# A minibinder at the surface of ribosomal protein mL53

The target was large ribosomal subunit protein mL53 from Harpellales.

Target sequence: MLKQVKKVIVELTPFKKSSVSSRVFLNRLMTKHNLAVNPNCNIKINTDHPHNLPPTLLIEFKNGQLMNLNPTKHSGDELYTSVYKIGTIISKN

Starting minibinder: DDDYSDKDFLKDLNFLLKLVKIDAENKDFSKIEKRIKIIDEYEKKTDDKKKKKLIEKVRRKIIKILKEAS

In silico complex, binder last:
Amino acid sequence: MLKQVKKVIVELTPFKKSSVSSRVFLNRLMTKHNLAVNPNCNIKINTDHPHNLPPTLLIEFKNGQLMNLNPTKHSGDELYTSVYKIGTIISKN
Amino acid sequence: DDDYSDKDFLKDLNFLLKLVKIDAENKDFSKIEKRIKIIDEYEKKTDDKKKKKLIEKVRRKIIKILKEAS
């Protein structure tokens, strides 16, 4: 399912409530299993994001589809589930 | 208060340490410098002695990581 993810770009500010879901998302994404299943996935994590800007999460799938998620509106588990579901749909087509 | 706990602080601190370990494996020392700067800037803003002790522990771990990577 995460096999279909080509690139992940995360902008977050550590030590800030608004970035907690991004940390949880990344911790679920970057398990040994997930990294082994998709070793060529490009994961960029920018932690010097300005304090006055909200965090961002962008996912690019191998089919070219882009998914722009708002980490302030969702839990890290909800973000992960959303990405997993799209990857599953792409795998079926 | 309820929005960002001391537990969240520790998790963010450990998250930054995890990124430093990855950066060191990739020999990306400019990113490690950025992670350290974030920790240093937070330490300047806090008066919480418990948080300062946690930061010092993480700094010692980062120094060990840098010695092993060099």

Every structure and binding effect described here was computed, not measured.

## Helix 1 and its neighbours around target F15 and R23

The first candidate carried the binder mutations D3Q and D12E, and it lost to the parent sequence on predicted affinity. D12, in helix 1, had bridged to target R23 while hydrogen bonding to the backbone of target F15. Glutamate kept the salt bridge but not the hydrogen bond, perhaps because it is a methylene longer. In the binder's N-terminal loop, Q3 gave up a salt bridge to target K17.

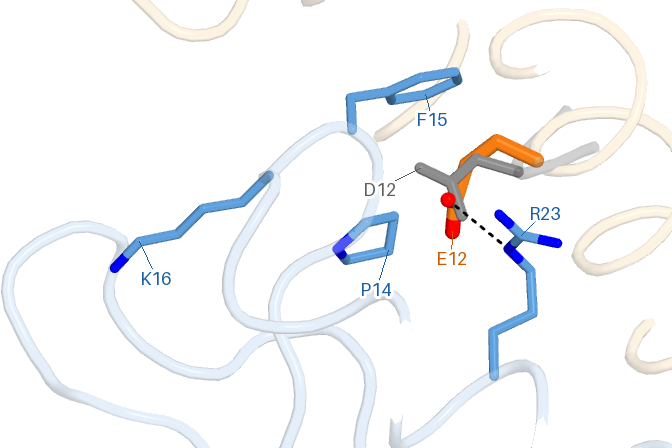
D12E, with the old side chain in gray, the new one in orange, and target P14, F15, K16 and R23 in blue. These views use one predicted model apiece and draw its polar contacts as dashes; the text counts only contacts that most of the models share.

The takeaway for K11W with I38L was that predicted binding deteriorated sharply. W11 still lay against target R23 and also reached N27. On helix 2, however, L38 lost touch with target F15, and binder R35 lost its hydrogen bond to the backbone of target I45. Either mutation could have disturbed how the helices sat.

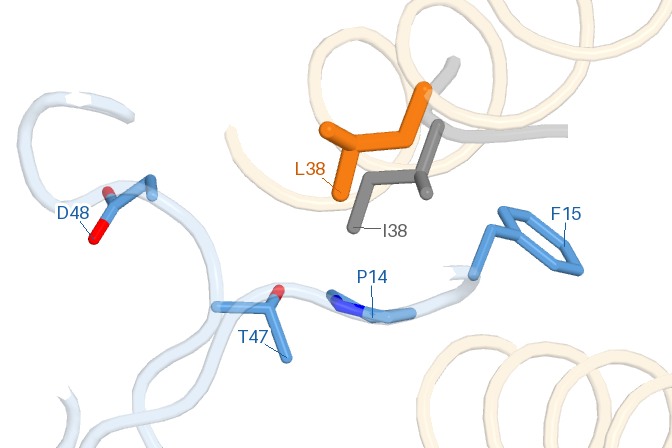
I38L beside target P14, F15, T47 and D48.

For modelled binding, D8N with L16Y was strongly detrimental. N8 reduced a salt bridge with target R23 to a hydrogen bond. L16 had nestled among target P14, F15 and T47, whereas tyrosine met only P14. Binder D12 and R35 also lost their bonds to the target backbone, suggesting that the ring was too bulky here.

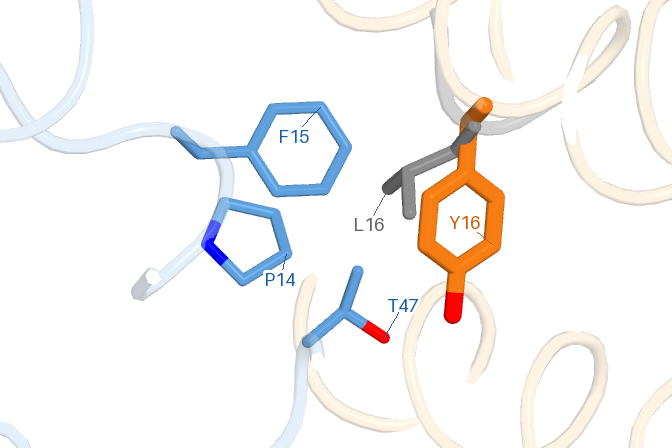
L16Y with target P14, F15 and T47.

With D12T and F15L, the binder was predicted to hold the target less tightly. Threonine made neither the salt bridge to target R23 nor the backbone hydrogen bond. The binder's own F15 had spanned target L12, R23 and L26, and leucine fell short of L12. A new hydrogen bond from binder K18 to the backbone of target M30 apparently did not compensate.

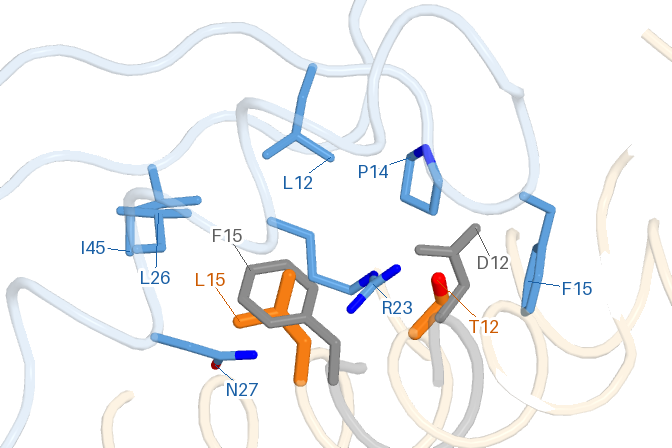
Binder mutations D12T and F15L among target L12, P14, F15, R23 and L26.

Against the parent sequence, the candidate with L13I and K18Y lost on computed affinity. I13 rested on target F15 as leucine had, and position 18 stayed peripheral, with tyrosine only grazing target M30. The contacts did not explain this loss.

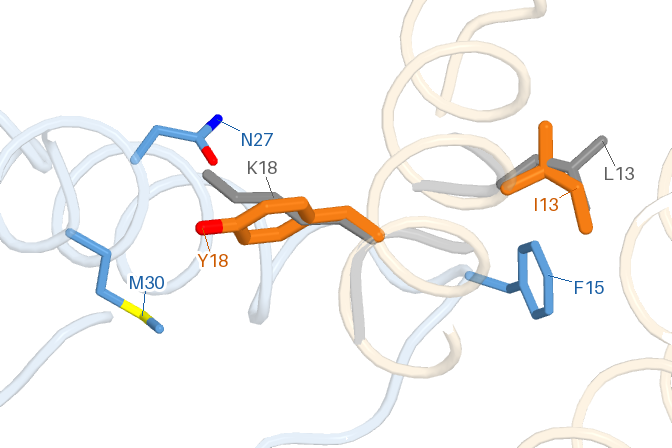
L13I and K18Y with target F15, N27 and M30.

For D12A with L13R, the prediction was that binding deteriorated badly. Alanine still touched target F15 but had none of aspartate's polar interactions, and R13 only brushed the aromatic ring that leucine had covered. The salt bridges from binder D3 to target K17 and binder D8 to target R23 went too. Polar anchoring and hydrophobic burial probably both suffered.

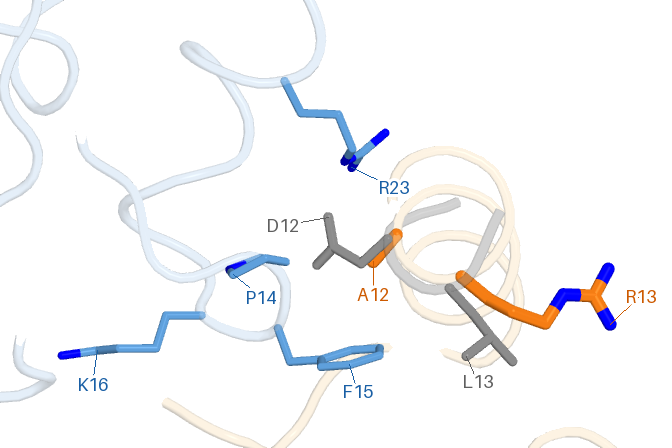
D12A and L13R near target P14, F15, K16 and R23.

## The flanking contacts and the hydrophobic centre

Y4D with L19I was highly detrimental to predicted binding. Y4 had lain across target F15, K16, K17 and V20, while aspartate found no lasting contact, and neighbouring D3 lost its salt bridge. I19 still met target I45. A charge may be unwelcome beside that partly hydrophobic patch, although a cost from branched isoleucine in helix 1 could not be excluded.

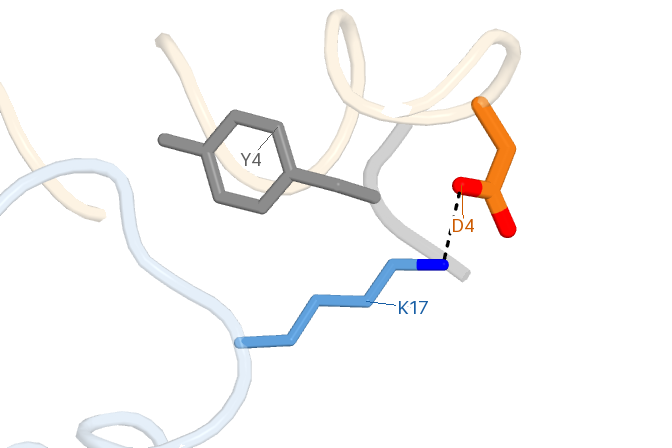
Y4D near target K17, with the old binder superimposed on the new pose.

With R35T and I38Y, the modelled binder appeared to bind about as tightly as before. Threonine lost arginine's hydrogen bonds to target T47 and the I45 backbone. Y38 left target T47 but retained P14 and F15, reached H51 and hydrogen bonded to the P14 backbone. One polar anchor may have replaced another. The tie left the parent sequence unchanged.

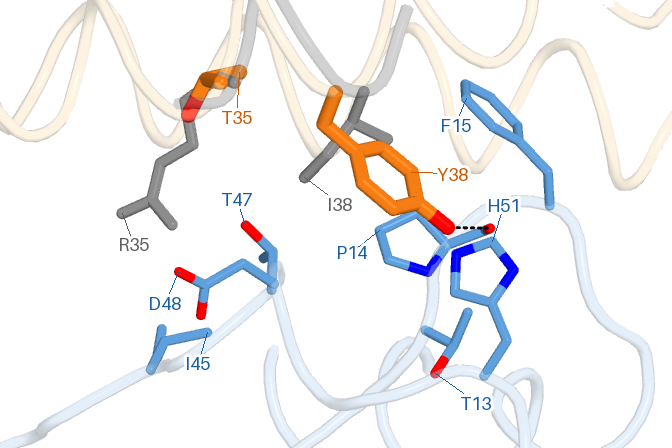
R35T and I38Y with target P14, F15, I45, T47 and H51.

The candidate combining Y4F and D12Y fell behind the parent sequence on predicted affinity. Y12 spread widely and hydrogen bonded to the backbone of target K16, S19 and V20, but forfeited the R23 salt bridge and the bond to the target F15 backbone. F4 lost target K16 and V20. A broader footprint at position 12 was not enough to carry this pair.

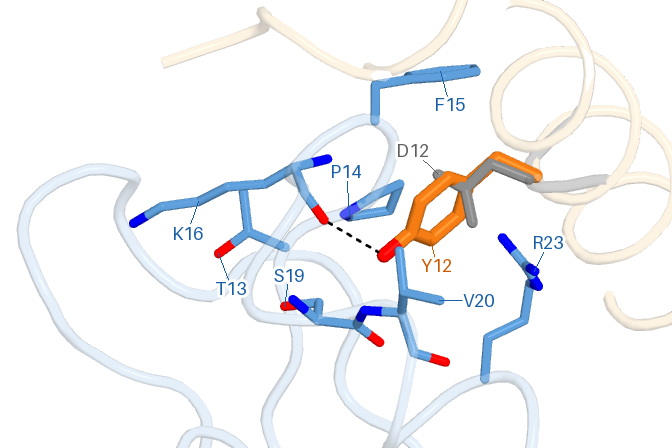
D12Y among target P14, F15, K16, S19, V20 and R23.

The upshot of L19S with R35A was a steep drop in computed binding. Serine remained beside target I45 but offered it little hydrophobic surface. Alanine removed the R35 hydrogen bonds, this time with no Y38 to stand in, and binder L16 came away from target P14 and F15. Weakening this flank may have loosened the centre.

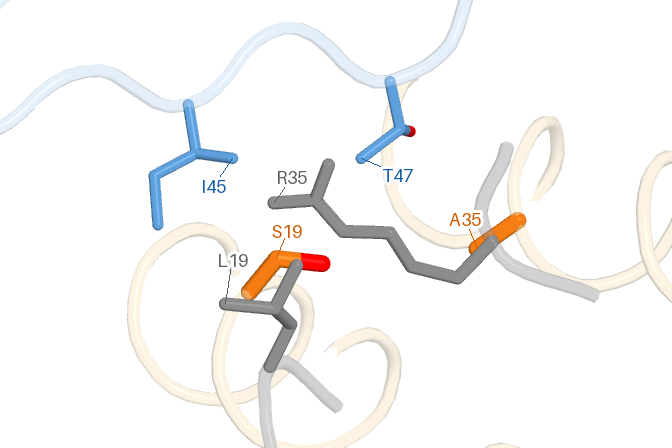
L19S and R35A opposite target I45 and T47.

For predicted binding, F9L with L16A was detrimental. L9 kept contact with target F15, but A16 no longer engaged the target, and binder D12 lost its backbone hydrogen bond. Together with the tyrosine result, this suggested that position 16 needed a medium-sized side chain, though neither mutation was tested alone.

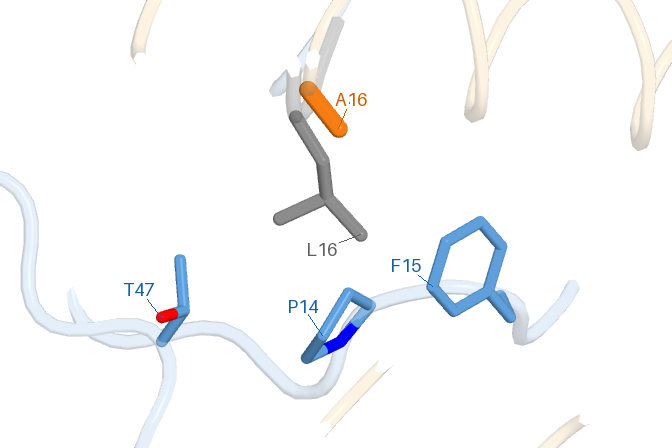
L16A facing target P14, F15 and T47.

## The N-terminal loop and the adjoining helix faces

With D1S and D3Q, the binder was predicted to bind more tightly, and this became the parent sequence. Position 1 had no persistent target contact before or after, and Q3 merely skimmed target K17 where aspartate had formed a salt bridge, so these contacts did not account for the gain. Thinning a run of aspartates may have eased repulsion within the loop. The result also made D12E the likelier culprit in the first candidate.

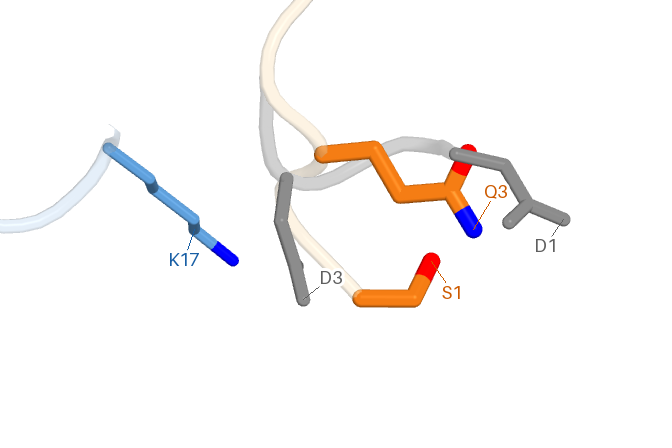
D1S and D3Q with target K17.

Against this new parent sequence, Y4L with K18S tied on predicted affinity and was not kept. L4 retained target F15, K16 and K17, while binder D8 took over the contact with V20. Binder D2 lost a backbone hydrogen bond to target K17, and S18 made no stable contact. The aromatic ring at position 4 seemed dispensable.

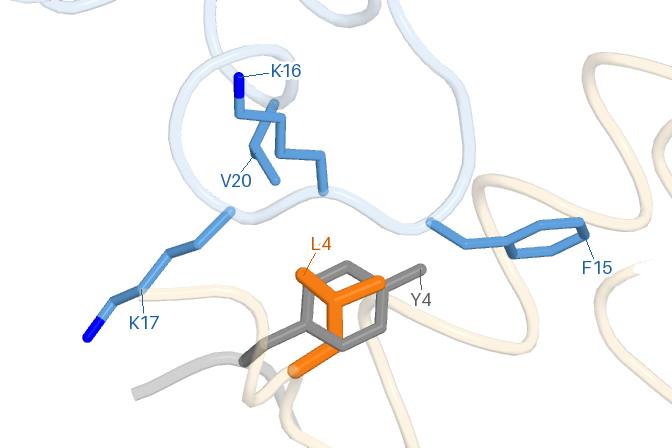
Y4L alongside target F15, K16, K17 and V20.

The takeaway for K11E with I39T was that computed binding held steady, so neither was carried forward. E11 added a salt bridge to target R23, and T39, like isoleucine, scarcely reached target F15. R23 already had binder D8 and D12 as partners, which may be why another carboxylate added little.

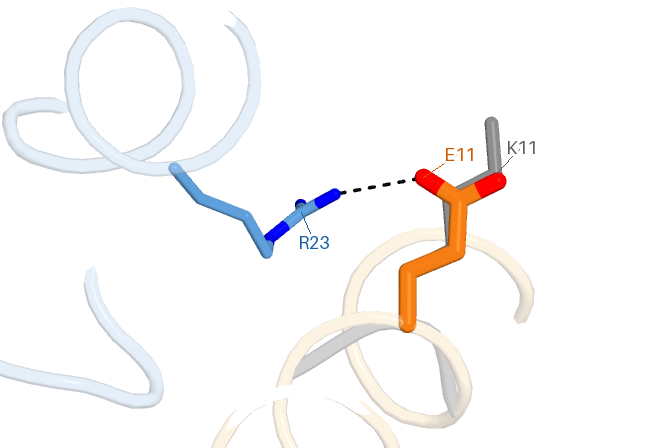
K11E next to target R23.

Pairing Q3W with K11E was neutral for predicted binding, and the parent sequence stood. The E11 salt bridge to target R23 formed again, while tryptophan made only the glancing contact with target K17 that glutamine had. The large ring apparently found nothing to bury itself against.

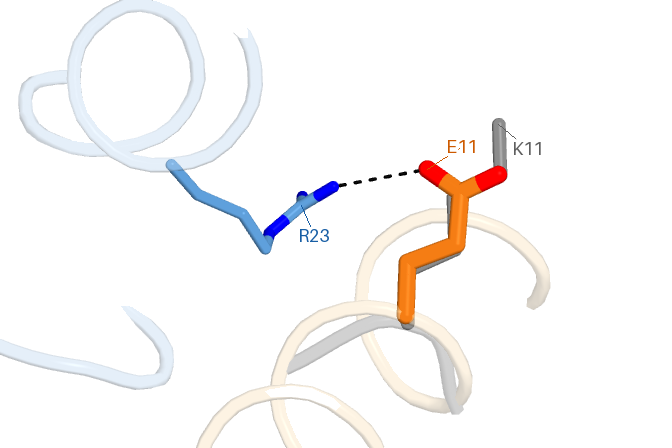
K11E and target R23 in the candidate that also carried Q3W.

With Y4T and L16F, the binder was expected to bind far less tightly. T4 lost target K17 and V20 but formed a main-chain hydrogen bond with the backbone of target F15. Binder F16 and I38 both lost contact with target F15, and binder F15 slipped off target L12. As with tyrosine, a ring at position 16 seemed to disrupt the central packing.

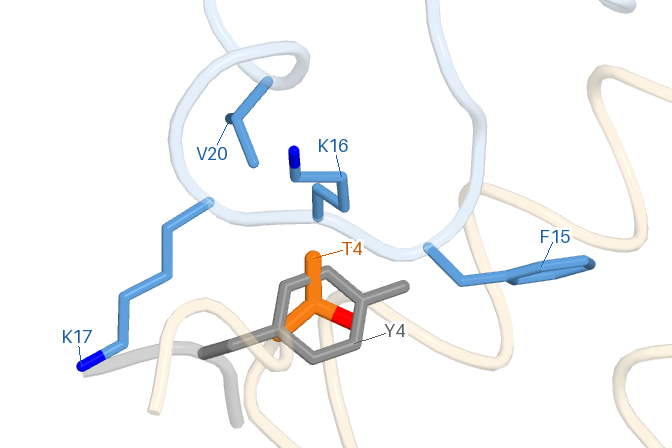
Y4T with target F15, K16, K17 and V20.

The candidate with Y4A and I38V beat the parent sequence on predicted affinity, and both mutations were kept. A4 sat against target F15 and K16 and made the same main-chain hydrogen bond as T4. Binder D2 gained a salt bridge to target K16 and paired backbone to backbone with K17. V38 kept target P14 but gave up F15 and T47. Removing the tyrosine may have let the loop lie closer, although the two mutations could not be credited separately.

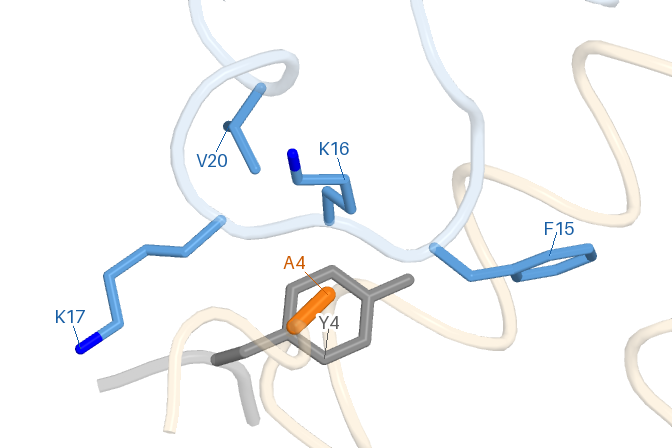
Y4A beside target F15, K16, K17 and V20.

## The interface as a whole

That last candidate was the best overall. It carried D1S, D3Q, Y4A and I38V, had a confidently modelled interface, and was predicted to bind better than the starting design.

Final sequence: SDQASDKDFLKDLNFLLKLVKIDAENKDFSKIEKRIKVIDEYEKKTDDKKKKKLIEKVRRKIIKILKEAS

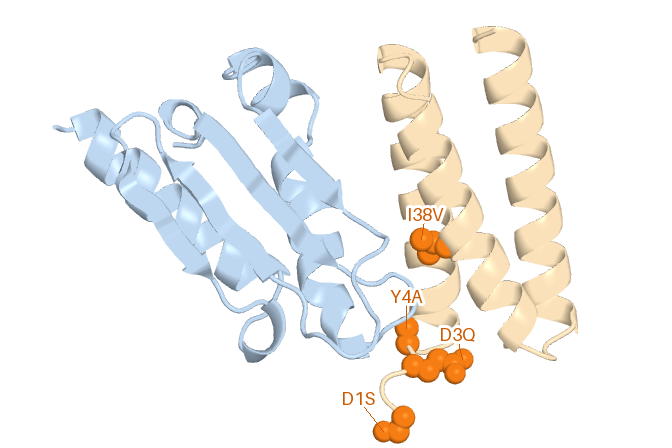
The final complex, with the target in pale blue, the binder in pale orange and the side chains changed from the start as orange spheres.

Because mutations always came in pairs, the preferences at individual positions remain inferences. The predictions favored a hydrophobic cradle for target F15, built from binder F9, L13, L16 and Y42, with binder F15 against target L26 and L19 against target I45. Leucine suited position 16, where every candidate with alanine or an aromatic ring fared worse. Aspartate suited position 12, reaching both target R23 and the target F15 backbone, and every candidate that replaced it lost ground. Binder D8 also paired with R23, but a further acid at position 11 brought no evident benefit.

On helix 2, the predictions favored keeping a hydrogen bond to the target backbone, from R35 or perhaps Y38, and with R35 present they accommodated valine at position 38. In the N-terminal loop, they favored neutral residues at positions 1 and 3, an aspartate at position 2 for target K16, and a small alanine at position 4 with its backbone bonded to the target's. They argued against charge at positions 4 and 13, extra bulk at position 16, and stripping positions 19 and 35 together.